# Antibody loops against a DUF2188 domain

The target is a DUF2188 domain-containing protein from Bacillales, possibly just one domain of it.

Target sequence: MKTFSVVPDANETSWYVKLEDVAPEEVYGSKDDALSAAEQMAKENTPSKVEIRDKDDNIQEEKRF

The site centres on a loop and strand running from target Ala23 to Gly29, including the acidic pair Glu25 and Glu26. The binder is an antibody Fv, numbered sequentially along each chain.

Starting design: VH: QVQLVQSGAEVKKPGSSVKVSCKASGGSVRDLVISWVRQAPGQGLEWMGWILPAFGTTNYAQKFQGRVIITADESSNTAYMELNSLKSEDTAVYYCAKDNSEPLNPGRYRLNGAFDIWGQGTMVTVSS VL: DIVLTQTPLSLPVSLGDQASISCRSSQSLVTYNGENRLHWYLQKPGQSPKLLIYKASNRFSGVPDRFSGSGSGTDFTLKISRVEAEDLGVYFCSQGGDFFRTTFGAGTKLELK

Co-folded model of the target and the binder:
Amino acid sequence: MKTFSVVPDANETSWYVKLEDVAPEEVYGSKDDALSAAEQMAKENTPSKVEIRDKDDNIQEEKRF
Amino acid sequence: QVQLVQSGAEVKKPGSSVKVSCKASGGSVRDLVISWVRQAPGQGLEWMGWILPAFGTTNYAQKFQGRVIITADESSNTAYMELNSLKSEDTAVYYCAKDNSEPLNPGRYRLNGAFDIWGQGTMVTVSS
Amino acid sequence: DIVLTQTPLSLPVSLGDQASISCRSSQSLVTYNGENRLHWYLQKPGQSPKLLIYKASNRFSGVPDRFSGSGSGTDFTLKISRVEAEDLGVYFCSQGGDFFRTTFGAGTKLELK
Repeated sequence: MKTFSVVPDANETSWYVKLEDVAPEEVYGSKDDALSAAEQMAKENTPSKVEIRDKDDNIQEEKRF
Repeated sequence: QVQLVQSGAEVKKPGSSVKVSCKASGGSVRDLVISWVRQAPGQGLEWMGWILPAFGTTNYAQKFQGRVIITADESSNTAYMELNSLKSEDTAVYYCAKDNSEPLNPGRYRLNGAFDIWGQGTMVTVSS
Repeated sequence: DIVLTQTPLSLPVSLGDQASISCRSSQSLVTYNGENRLHWYLQKPGQSPKLLIYKASNRFSGVPDRFSGSGSGTDFTLKISRVEAEDLGVYFCSQGGDFFRTTFGAGTKLELK
């Protein structure tokens, strides 16, 4: 199962989509844009899940695909 | 083509601050990802941080967290790096450099971490 | 932080020699799309660094084809097939894989014997 994470920067001004330990490629100006991208990646790579993390790296939400 | 031109050399005393400017031309600083990199005499390259003005995002190297402030001013098309509480070991040439980034749309950038355009460097000397 | 280890630190050559410089990363630099966030620069005395190779193997615009980059994951190599005088200087590798927080290798000085 592949895990995609939506992760904010320290100041919550941008967001990243991270696949497990793999380096992110893109930075997003909104959480919603990052989440939409993560869900699309997850749908293309089932079985998978998307985790939404806060600035302290705690899981806030989770969705399976 | 984007060009980056930096402010002139500075001589500073320990405990003071320096603010180096990096003026962009051939493009808007808002759309650039600008990193600051320094090099002490005879030493290697040391990354300090970057700014993406379009999102208001900064990211600092842990070593400089709390001492460095990176900003951009769209009206003057200029990025700035301010380093506080200067010590003699802060004597270095300071460079600004542009990431070879790709703006995909207003809310989304692909960053590469590769610096394709560099300013000419600003020598900052910290001595008593 | 991701540590980049360059070898050798000094590489004496004769003009026309082949030269090979290694950069090893403490962590994999592969992105989701299979690209490697490892880049190479040349710095000549008194000048700003100049980008040579980005994403492990892509020659930057204007860089002669005698320069080539290779490697994946943690082990990367820059090769110069025939060293010319303008190639002398210090070569740095860099990485952008840790949430785009850049680190540099210590540098390799390419110099005449």

All structures and binding effects here are computed by a model, not measured in a laboratory. Each variant is compared with the template, the best design so far.

## Around the glutamate pair

What follows from light-chain Thr31 to Lys and Phe100 to Pro?

Prediction: Binding is reduced. Lys31 trades a hydrogen bond to target Glu25 for one to the Ala23 backbone. Pro100 loses phenylalanine's packing against target Tyr16, Pro24 and Glu25, a plausible cost.

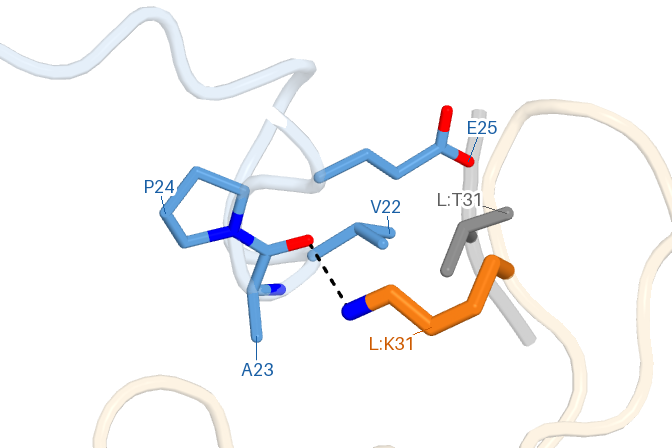
Light-chain Thr31 to Lys near target Ala23 and Glu25, with the old side chain gray, the new orange and the target blue. These views use one predicted model apiece and draw its polar contacts as dashes; some don't hold up in repeat predictions, and the text doesn't count them.

What about heavy-chain Gly56 to Ala and Arg108 to Tyr?

Prediction: Affinity falls. Position 56 only grazes target Thr13 either way. Tyr108 lies against target Glu26 and Tyr28 but, being neutral, cannot keep arginine's salt bridge to Glu26.

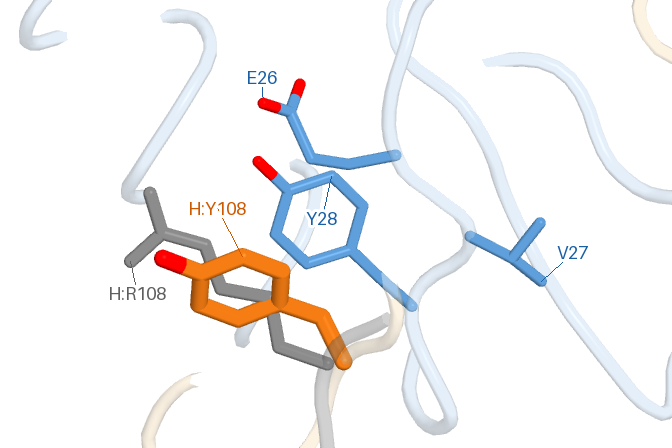
Heavy-chain Arg108 to Tyr beside target Glu26 and Tyr28.

How does light-chain Thr31 to Lys fare with Asn33 to Val?

Prediction: Binding is essentially unchanged, and the template stays. Both positions lose hydrogen bonds to target Glu25, but light-chain Arg37 gains a salt bridge to it, perhaps compensating. Tolerance of Lys31 here casts suspicion on Pro100 earlier.

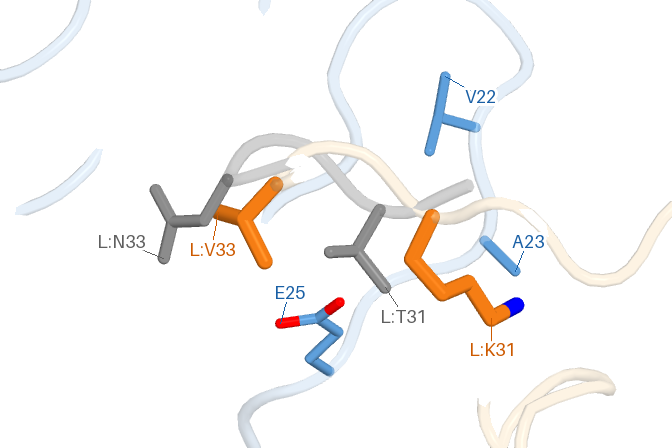
Light-chain Thr31 to Lys and Asn33 to Val near target Ala23 and Glu25.

What happens with light-chain Tyr32 to Asp and Asn33 to Phe?

Prediction: Affinity rises, and this variant becomes the template. Position 32 leaves target Phe4, Leu19 and Asn45 to hydrogen-bond with the Ala23 and Glu25 backbone. Phe33 replaces hydrogen bonds with packing on target Glu25 and Glu26, and light-chain Arg37 gains its salt bridge. This closer fit may outweigh repulsion between Asp32 and target Glu25.

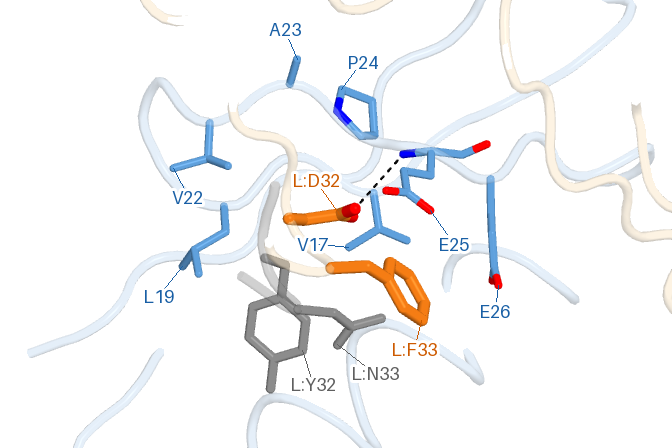
Light-chain Tyr32 to Asp and Asn33 to Phe by target Leu19, Ala23, Glu25 and Glu26.

## The heavy-chain loops along the strand

What do heavy-chain Tyr109 to Gly and Leu111 to Ile do?

Prediction: Binding is greatly reduced. Their backbone hydrogen bonds to target Val27 and Glu25 survive, though light-chain Arg37 loses its salt bridge. Flexible glycine or β-branched isoleucine may unsettle CDR-H3.

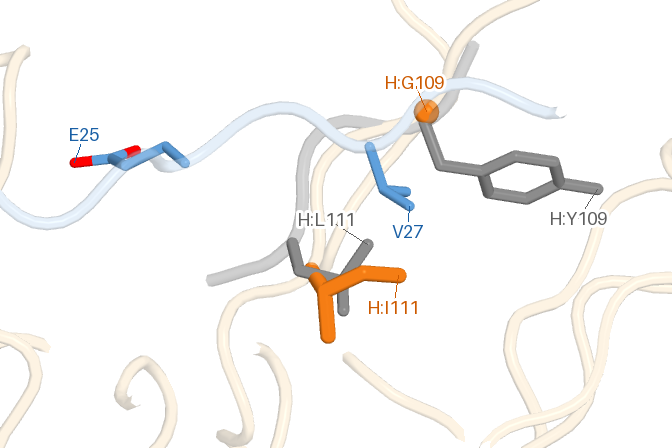
Heavy-chain Tyr109 to Gly and Leu111 to Ile beside target Glu25 and Val27.

And heavy-chain Arg108 to Lys with Tyr109 to His?

Prediction: Affinity falls sharply. Lys108 keeps the salt bridge to target Glu26, and His109 the backbone bond to Val27, so these contacts do not explain it. Again Tyr109 is replaced and the light-chain Arg37 bridge disappears, hinting at a structural role for tyrosine.

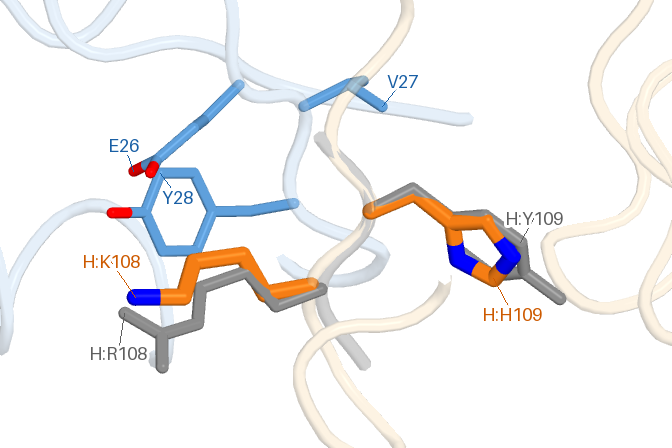
Heavy-chain Arg108 to Lys and Tyr109 to His along target Glu26, Val27 and Tyr28.

What comes of heavy-chain Thr57 to Ser and Gly113 to Asn?

Prediction: Binding is improved, and both edits enter the template. The smaller Ser57 gives up target Ser14 and hydrogen-bonds to Thr13, including its backbone. Asn113 makes no lasting target contact, while light-chain Phe100 now reaches target Val27. Either edit could be responsible.

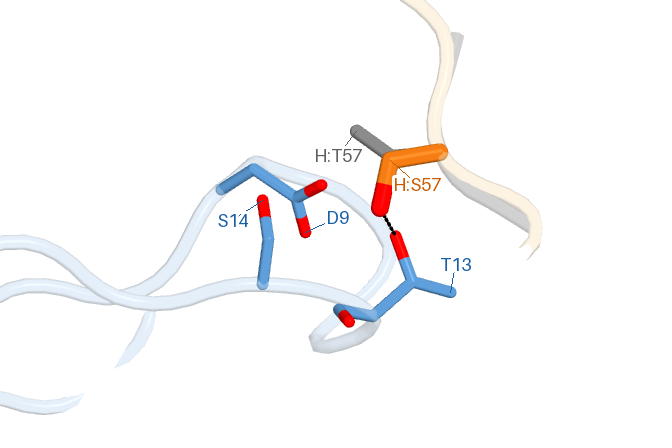
Heavy-chain Thr57 to Ser near target Thr13 and Ser14.

## The rim around target Glu25

What results from light-chain Asp32 to Tyr and Glu35 to Tyr?

Prediction: Affinity drops steeply. Tyr32 returns to target Phe4, Leu19 and Asn45, abandoning the backbone bonds. Tyr35 rests on target Glu25 as glutamate did. Removing acids near an acidic target looks attractive, but the lost backbone grip may matter more.

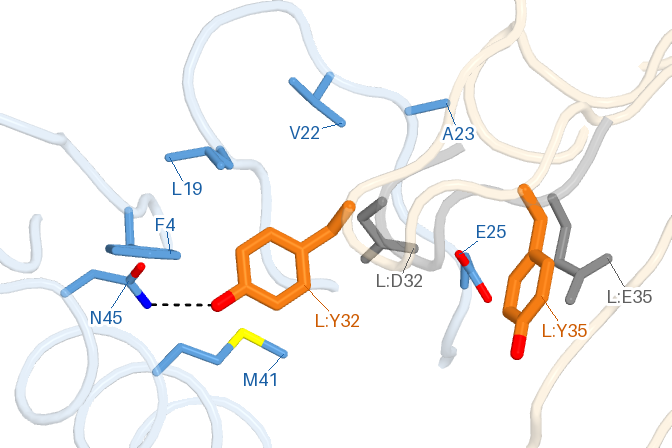
Light-chain Asp32 to Tyr and Glu35 to Tyr by target Phe4, Leu19, Glu25 and Asn45.

How about light-chain Arg37 to Thr and Gly97 to Glu?

Prediction: Binding is strongly reduced. Short, neutral Thr37 loses the salt bridge to target Glu25. Glu97 presses on target Ala23, which glycine only brushed, and may crowd that loop.

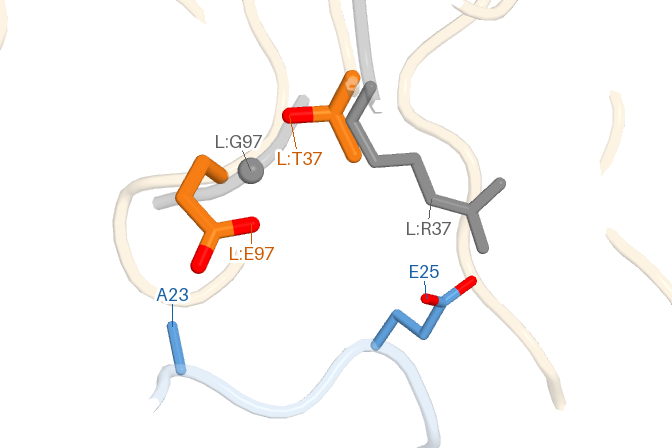
Light-chain Arg37 to Thr and Gly97 to Glu near target Ala23 and Glu25.

What do light-chain Phe33 to Ile and Phe100 to Leu bring?

Prediction: A large fall in affinity. Ile33 loses target Glu26, and Leu100 keeps Glu25 and Val27 but loses Tyr16, Pro24 and Glu26. Leucine seemingly cannot cover the surface that a flat ring does.

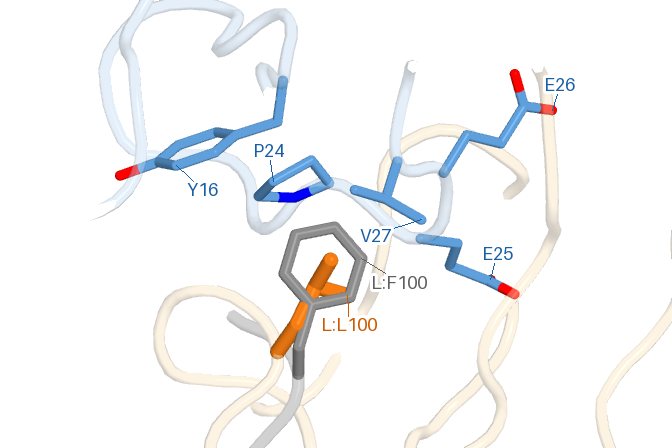
Light-chain Phe100 to Leu among target Tyr16, Pro24, Glu25 and Val27.

What is the effect of heavy-chain Phe55 to Tyr and Arg110 to Gln?

Prediction: Binding is much reduced. Tyr55 preserves the packing on target Val27, Tyr28 and Gly29. Gln110 exchanges a salt bridge to target Glu26 for a hydrogen bond to Glu25, making lost charge the likelier cause.

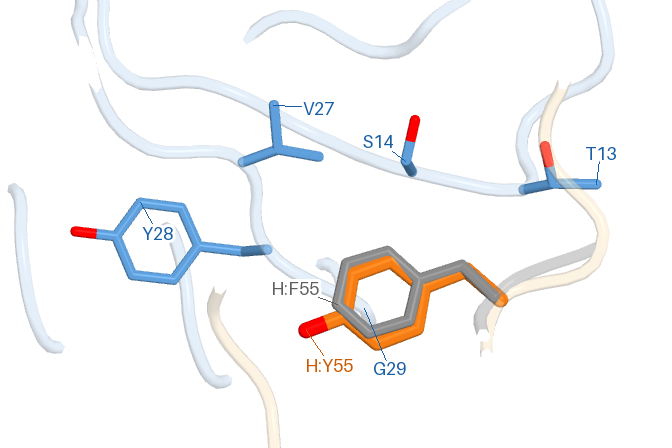
Heavy-chain Phe55 to Tyr beside target Val27, Tyr28 and Gly29.

Where do heavy-chain Pro103 to Arg and light-chain Phe33 to Asn lead?

Prediction: Affinity rises, and the template takes both edits. The restored Asn33 hydrogen-bonds to target Glu25 in place of ring packing. Position 103 has no lasting target contact before or after, though arginine could attract this acidic surface from a distance. Their contributions cannot be separated.

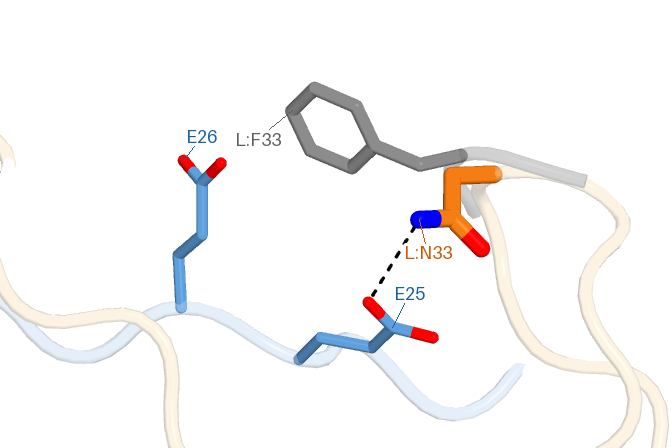
Light-chain Phe33 to Asn next to target Glu25 and Glu26.

## The aromatic contacts and their neighbours

How do heavy-chain Arg110 to Asn and light-chain Phe100 to Ser fare?

Prediction: Affinity falls a long way. Asn110 offers one hydrogen bond to target Glu25 where arginine bridged both glutamates. Ser100 merely brushes target Tyr16, losing the ring's broad packing. Both losses probably matter.

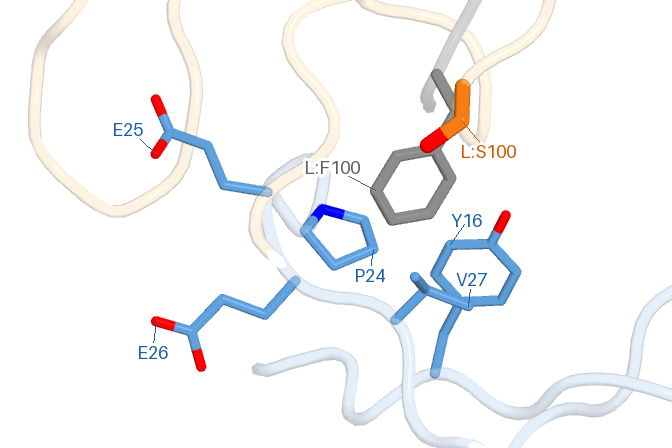
Light-chain Phe100 to Ser among target Tyr16, Pro24, Glu25 and Val27.

What about heavy-chain Phe55 to Leu with Arg108 to Met?

Prediction: Binding is markedly reduced. Leu55 no longer reaches target Tyr28. Met108 lies against target Glu26 and Tyr28, supplying a long side chain without the salt bridge.

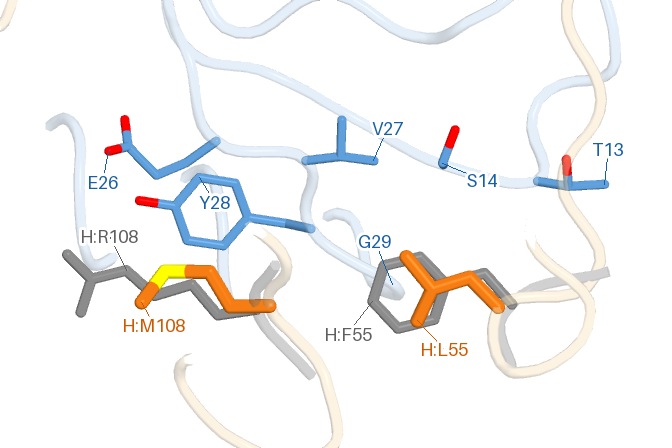
Heavy-chain Phe55 to Leu and Arg108 to Met near target Glu26, Val27 and Tyr28.

And heavy-chain Phe55 to Leu with light-chain Phe99 to Gly?

Prediction: Affinity drops heavily. Leu55 shifts to target Ser14 and Gly29, losing Val27 and Tyr28. Gly99 forfeits packing on target Tyr16, Lys18, Ala23 and Pro24. New hydrogen bonds elsewhere apparently cannot replace the two rings.

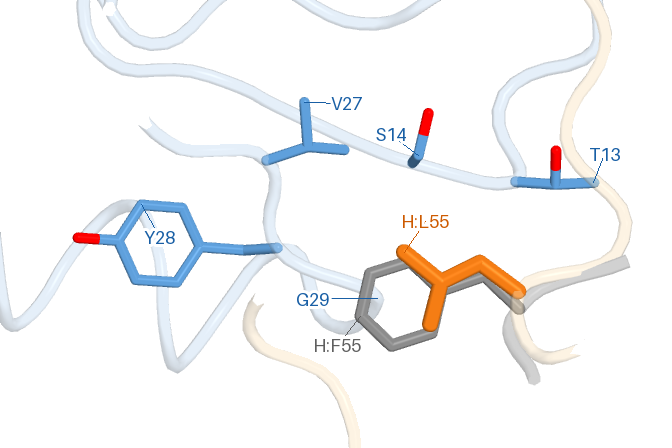
Heavy-chain Phe55 to Leu by target Ser14, Val27, Tyr28 and Gly29.

What follows from heavy-chain Leu104 to His and Arg108 to Asn?

Prediction: Binding is greatly reduced. His104 scarcely meets target Glu26, which leucine packed against. Asn108 still touches target Tyr28, but its neutral hydrogen bond to Glu26 is probably a poor substitute for a salt bridge.

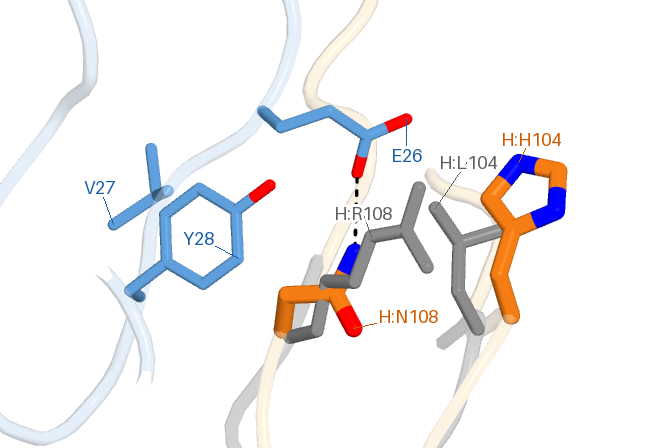
Heavy-chain Leu104 to His and Arg108 to Asn near target Glu26 and Tyr28.

What happens with light-chain Glu35 to Leu and Gly97 to Arg?

Prediction: Affinity falls sharply. Leu35 removes a like-charge pairing with target Glu25, and Arg97 reaches the target's Asp21 backbone and Ala23. However, heavy-chain Arg110 loses its bridge to target Glu25. Both charges tried at 97 accompany large losses, suggesting that bulk is the problem.

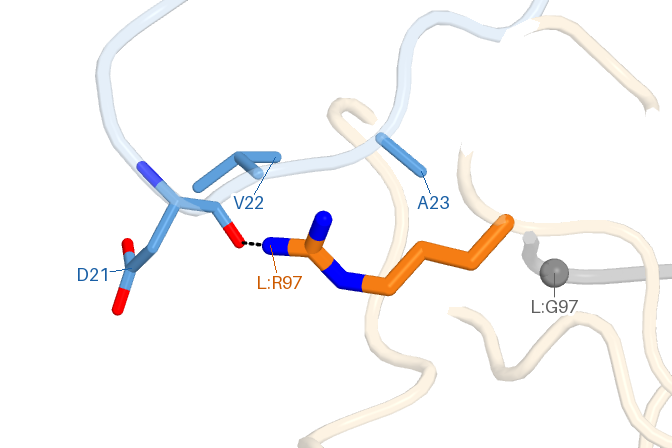
Light-chain Gly97 to Arg beside target Asp21 and Ala23.

## What this target wants

The best design carries heavy-chain Thr57 to Ser, Pro103 to Arg and Gly113 to Asn, plus light-chain Tyr32 to Asp. Its predicted binding is greatly improved over the start, with a confidently modelled interface.

Final design: VH: QVQLVQSGAEVKKPGSSVKVSCKASGGSVRDLVISWVRQAPGQGLEWMGWILPAFGSTNYAQKFQGRVIITADESSNTAYMELNSLKSEDTAVYYCAKDNSERLNPGRYRLNNAFDIWGQGTMVTVSS VL: DIVLTQTPLSLPVSLGDQASISCRSSQSLVTDNGENRLHWYLQKPGQSPKLLIYKASNRFSGVPDRFSGSGSGTDFTLKISRVEAEDLGVYFCSQGGDFFRTTFGAGTKLELK

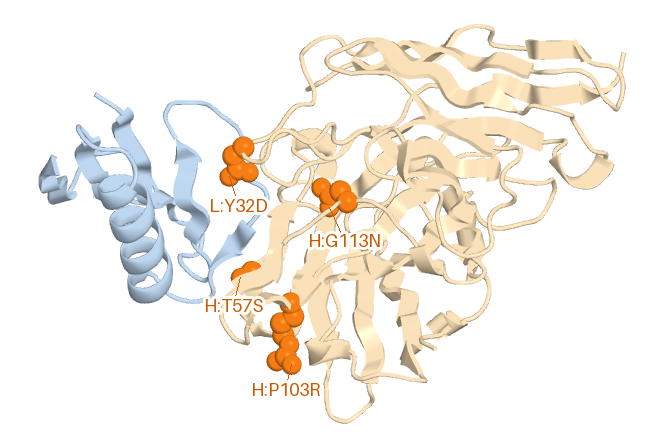
The final complex, with the target pale blue, the binder pale orange and side chains that differ from the start as orange spheres.

Edits came in pairs, so individual preferences are inferred. The predictions favor arginines at heavy-chain 108 and 110 and light-chain 37, facing target Glu25 and Glu26. They favor phenylalanines at heavy-chain 55, over target Val27 to Gly29, and at light-chain 99 and 100, against target Tyr16 and Pro24.

Heavy-chain Gly107, Tyr109 and Leu111 pair with the target backbone, supported by small polar residues at heavy-chain 57 and light-chain 32. Light-chain 33 appears more tolerant.

The predictions argue against neutralizing those arginines, shrinking the rings, replacing heavy-chain Tyr109 or enlarging light-chain Gly97. Removing a nearby acid does not by itself guarantee better predicted binding.